# Fitting an antibody Fv to a winged helix-turn-helix regulator

The binder covers a mostly helical surface, edged by loops and a little strand, on a winged helix-turn-helix transcriptional regulator from Rhodospirillales. All structures and outcomes here are computed predictions, untested by experiment.

Target: MSTSKKIMSDILDETGGCVCLNLRGAARAVTQFYDGILKPSGLKVTQFSVLAAVATEGLASMTTISKTLVMDRTTLTRNLKPLFDRGLVKEGKNGADRRQRQISLTREGQAALSKALPLWEEAQKQFLSGIGYARWQGMLRLLNETIKLSN

Starting Fv: VH: EVQLVESGPALVKPTQTLTLTCSFSGFDVETQLVIISWIRQPPGKALEWLALIFIGSGDKYITYSSSLKTRLTISKDTSKSQVVLTMTNMDPVDTATYYCARVYLDAYRGLLPLGLWGRGTLVTVSS VL: QPVLTQPPSASGTPGQRVTISCSGSSSSFADYFVSWYQQVPGTAPKLLIYGNFFRPSGVPDRFSGSKSATSASLAISGLQSEDEADYYCAASEGPNSRVWVFGGGTKLTVL

Binder residues carry VH or VL and are numbered sequentially along each chain; unprefixed residues belong to the target. Each round builds on, and is compared with, the current lead, the best design so far.

## Round 1

What does VH L105F do in CDR-H3, where leucine touches W120 and makes a backbone hydrogen bond to T56?

The design ranks higher and becomes the current lead. Phenylalanine keeps both contacts and adds F48, A52 and L117, probably filling a hydrophobic pocket more completely. VH L33 also gains a backbone hydrogen bond with A55.

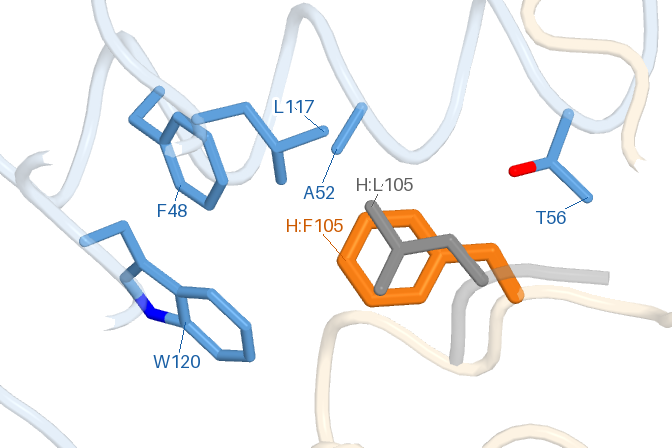
VH L105F among F48, A52, T56, L117 and W120, with the old side chain gray, the new orange and target residues blue. Only one of the repeated predictions is pictured each time, with dashes for its possible hydrogen bonds; the description keeps to bonds found in a majority of the models.

## Round 2

How does VL N96L fare in CDR-L3, where asparagine rests against W120?

It is predicted to be tolerated, without gain, and is not kept. Leucine touches the same tryptophan, so extra hydrophobicity alone seems to add little.

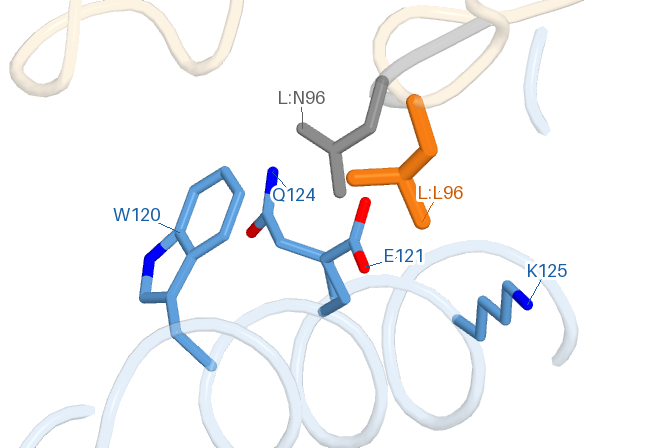
VL N96L near W120, E121, Q124 and K125.

## Round 3

What comes of VH G56S, at a CDR-H2 glycine that only grazes Q110 and S114?

The ranking is about the same, and glycine stays. Serine hydrogen-bonds to Q110, perhaps only repaying the cost of displacing water.

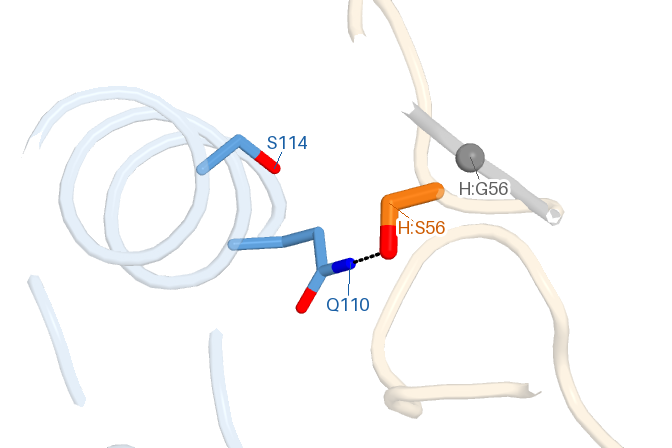
VH G56S beside Q110 and S114.

## Round 4

What if VH G56N, near Q110 and S114, accompanies VL N96L, at the W120 contact?

Predicted affinity increases, and both substitutions are kept. VH N56 lies against Q110 and makes a backbone hydrogen bond to S114, while VL L96 meets W120, E121 and Q124. Since the leucine alone is neutral, the asparagine probably matters, by itself or through the pairing.

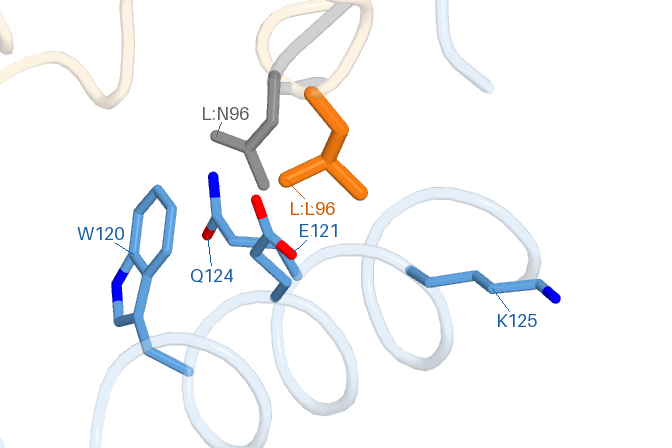
VL N96L, one of the pair, with W120, E121, Q124 and K125.

## Round 5

What follows when VH F54Y adds a hydroxyl to the CDR-H2 ring touching L117?

Predicted affinity holds steady, and the current lead stands. Tyrosine keeps the L117 contact, suggesting that the shared ring does the work.

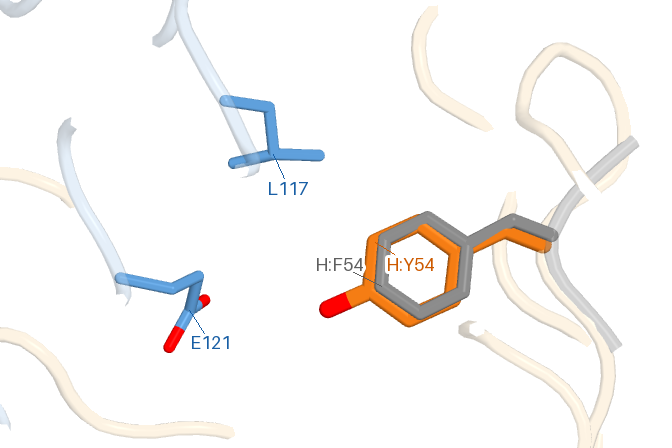
VH F54Y near L117 and E121.

## Round 6

How do VH F54M, VH F105I and VL A30F combine? The old residues respectively touch L117, fill the pocket beside W120, and make a backbone hydrogen bond from CDR-L1 to Q137.

The variant ranks far lower and is dropped. VH M54 trades L117 for S114, VH I105 retains only a T56 backbone bond, and VL F30 keeps its bond while adding A134. Lost aromatic packing is a plausible cause, though no substitution is isolated.

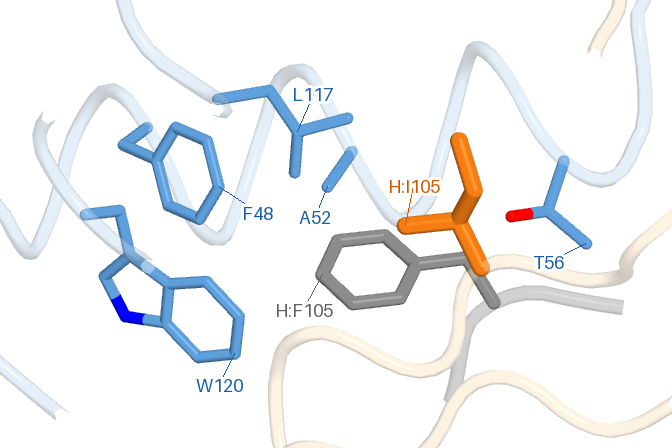
VH F105I among F48, A52, T56, L117 and W120.

## Round 7

What does the reversal VH F105L do to a position touching F48, A52, L117 and W120?

This design is expected to be a weaker binder, so phenylalanine stays. Leucine makes the T56 backbone bond but loses the packing, supporting the idea that this pocket suits a broad ring.

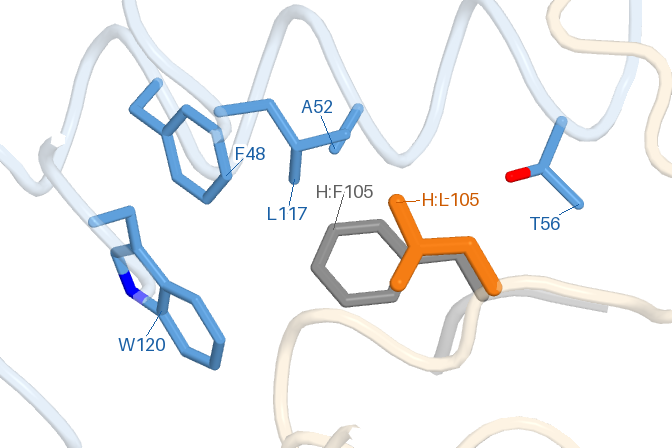
VH F105L with F48, A52, T56, L117 and W120.

## Round 8

Does length matter when VH E30D shortens the CDR-H1 acid that forms a salt bridge with R107?

The substitution is predicted to be tolerated but brings no advantage, and is set aside. Aspartate preserves the bridge and rests against R107, so charge appears more important than reach.

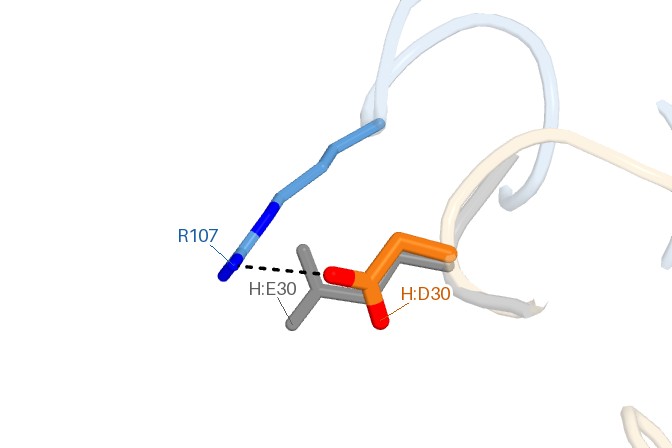
VH E30D beside R107.

## Round 9

What about VH L33M with VH N56Y? The CDR-H1 leucine touches A55 and bonds to its backbone; the asparagine engages Q110 and S114.

Predicted affinity decreases, and neither is kept. Methionine touches A55 and L113, and tyrosine touches Q110, but both backbone hydrogen bonds vanish and VH F105 loses W120. The longer side chains may unseat these loops.

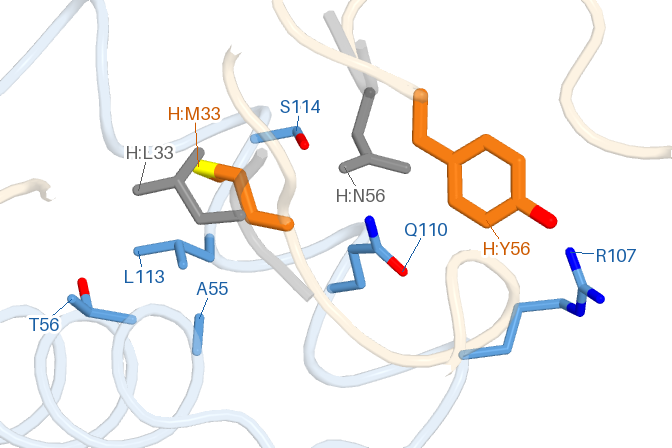
VH L33M and VH N56Y near A55, Q110, L113 and S114.

## Round 10

What is the effect of VL R98N, at a CDR-L3 arginine salt-bridged to E121?

It is predicted to be severely damaging, so arginine stays. Asparagine finds no stable partner, and the Fv shifts, losing CDR-H1 contacts with L105 and T106 and the A55 backbone bond. The salt bridge probably helps orient the whole binder.

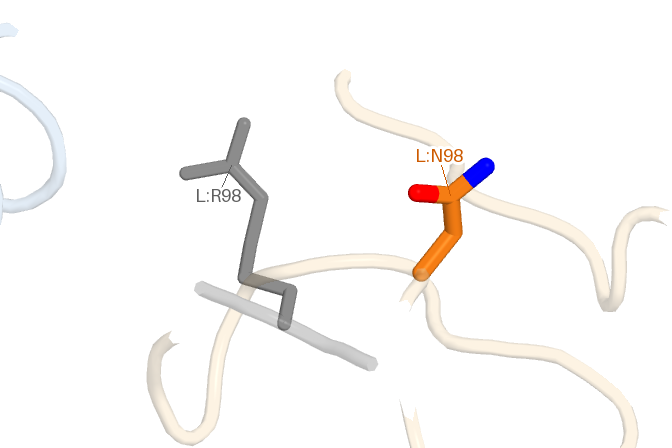
VL R98N, with the old binder overlaid on the new pose and no target residue near enough to draw.

## Round 11

How does VH F105V, at the W120 pocket, pair with VL F54V, at a CDR-L2 ring touching L140 and N144?

The result is expected to be a much weaker binder and is discarded. VH V105 makes just the T56 backbone bond, and VL V54 has no lasting contact. Valine seems too short at both sites, though each site's share is unknown.

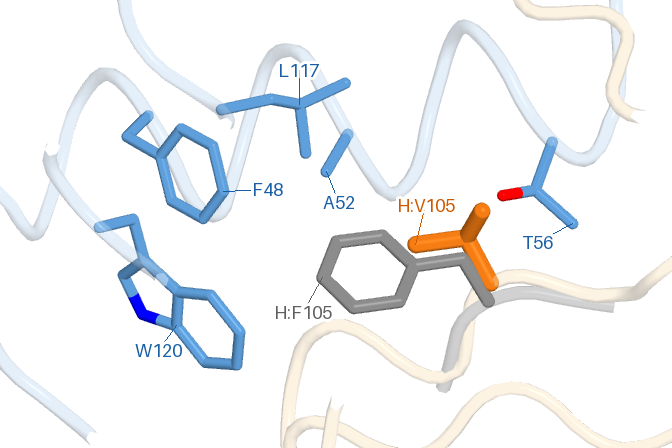
VH F105V among F48, A52, T56, L117 and W120.

## Round 12

What happens with VH Y108L, VH L114I and VL L96S? In CDR-H3, VH Y108 touches L69, V70 and I147, while VH L114 has no stable target contact; VL L96 meets W120, E121 and Q124.

The combination is predicted to be advantageous and becomes the current lead. VH L108 keeps only V70, neither VH I114 nor VL S96 steadily touches the target, and VH A107 gains A53. With packing mostly lost, the contacts do not explain the gain, and no single substitution can take credit.

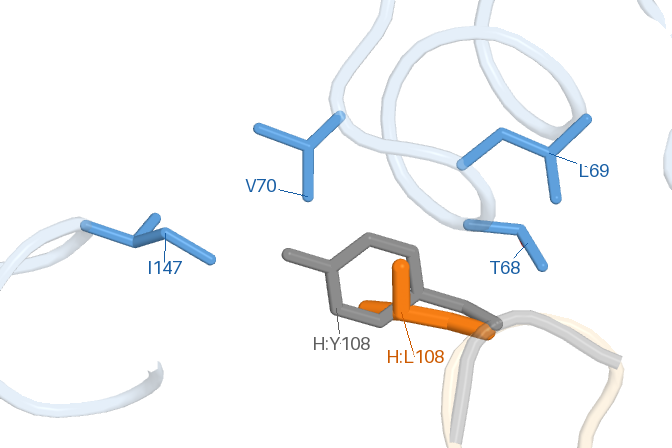
VH Y108L near T68, L69, V70 and I147.

## Round 13

Where do VH L33T, VH N56Y and VH F105H lead? The leucine engages A55, the asparagine Q110 and S114, and the phenylalanine F48, A52, T56 and W120.

The design ranks far lower and is not kept. Its placement is too uncertain to read contacts from. Putting polar residues at hydrophobic sites may contribute.

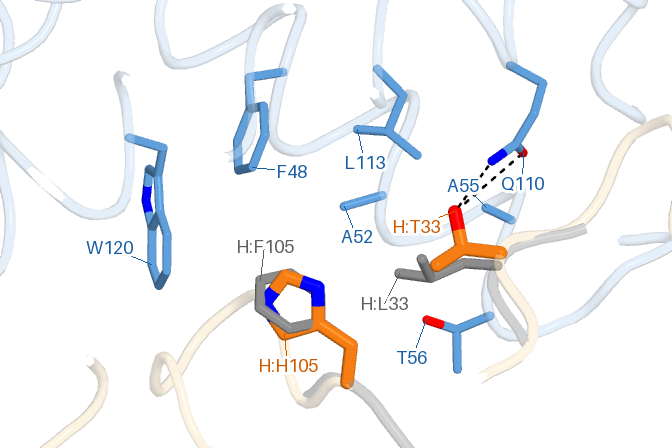
VH F105H and VH L33T with F48, A52, A55, L113 and W120.

## Round 14

How do VH N56P, VH S57I and VL F33N fare? VH N56 engages Q110 and S114, its neighbor brushes S114 and L117, and the CDR-L1 phenylalanine lies against W136, Q137 and L140.

Predicted affinity decreases, leaving the current lead in place. VH P56 keeps Q110 but loses the S114 bond, VH I57 settles against S114 and L117, and VL N33 touches only Y133. The lost bond and ring packing may outweigh the additions.

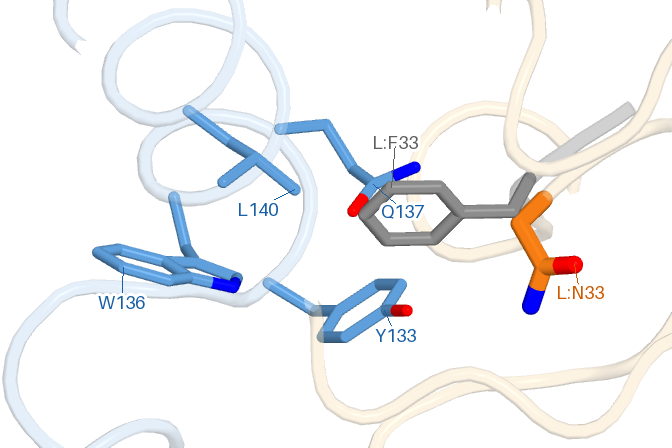
VL F33N near Y133, W136, Q137 and L140.

## Which design comes out ahead?

The round 12 design ranks far higher than the start, carrying VH G56N, VH L105F, VH Y108L, VH L114I and VL N96S.

Final Fv: VH: EVQLVESGPALVKPTQTLTLTCSFSGFDVETQLVIISWIRQPPGKALEWLALIFINSGDKYITYSSSLKTRLTISKDTSKSQVVLTMTNMDPVDTATYYCARVYFDALRGLLPIGLWGRGTLVTVSS VL: QPVLTQPPSASGTPGQRVTISCSGSSSSFADYFVSWYQQVPGTAPKLLIYGNFFRPSGVPDRFSGSKSATSASLAISGLQSEDEADYYCAASEGPSSRVWVFGGGTKLTVL

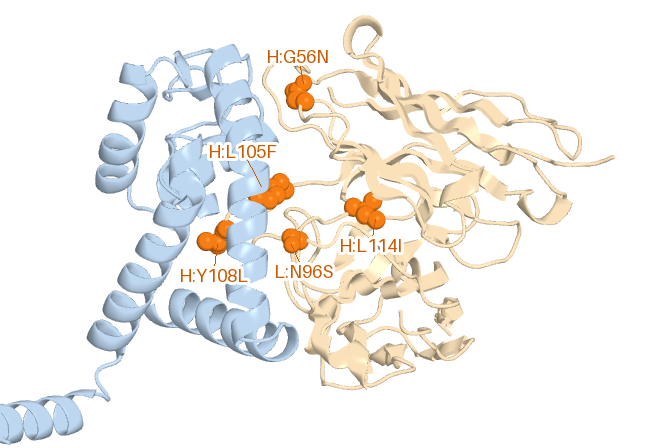
The final complex, with the target pale blue, the binder pale orange and side chains changed from the start as orange spheres.

## What does this target want from a binder?

The predictions most clearly favor phenylalanine at VH 105, against F48, A52 and W120, and arginine at VL 98, opposite E121. Either acid serves at VH 30, and phenylalanine or tyrosine at VH 54.

Combined substitutions give more tentative support to VH L33 and VH N56, with their backbone hydrogen bonds, and to aromatic rings at VL 33 and VL 54 around L140. Several VL hydrogen bonds converge on Q137, though their importance is untested. Extensive packing at VH 108 and VL 96 appears dispensable.

The predictions argue against smaller aliphatic residues at VH 105, against removing the E121 salt bridge and, less firmly, against tyrosine or proline at VH 56.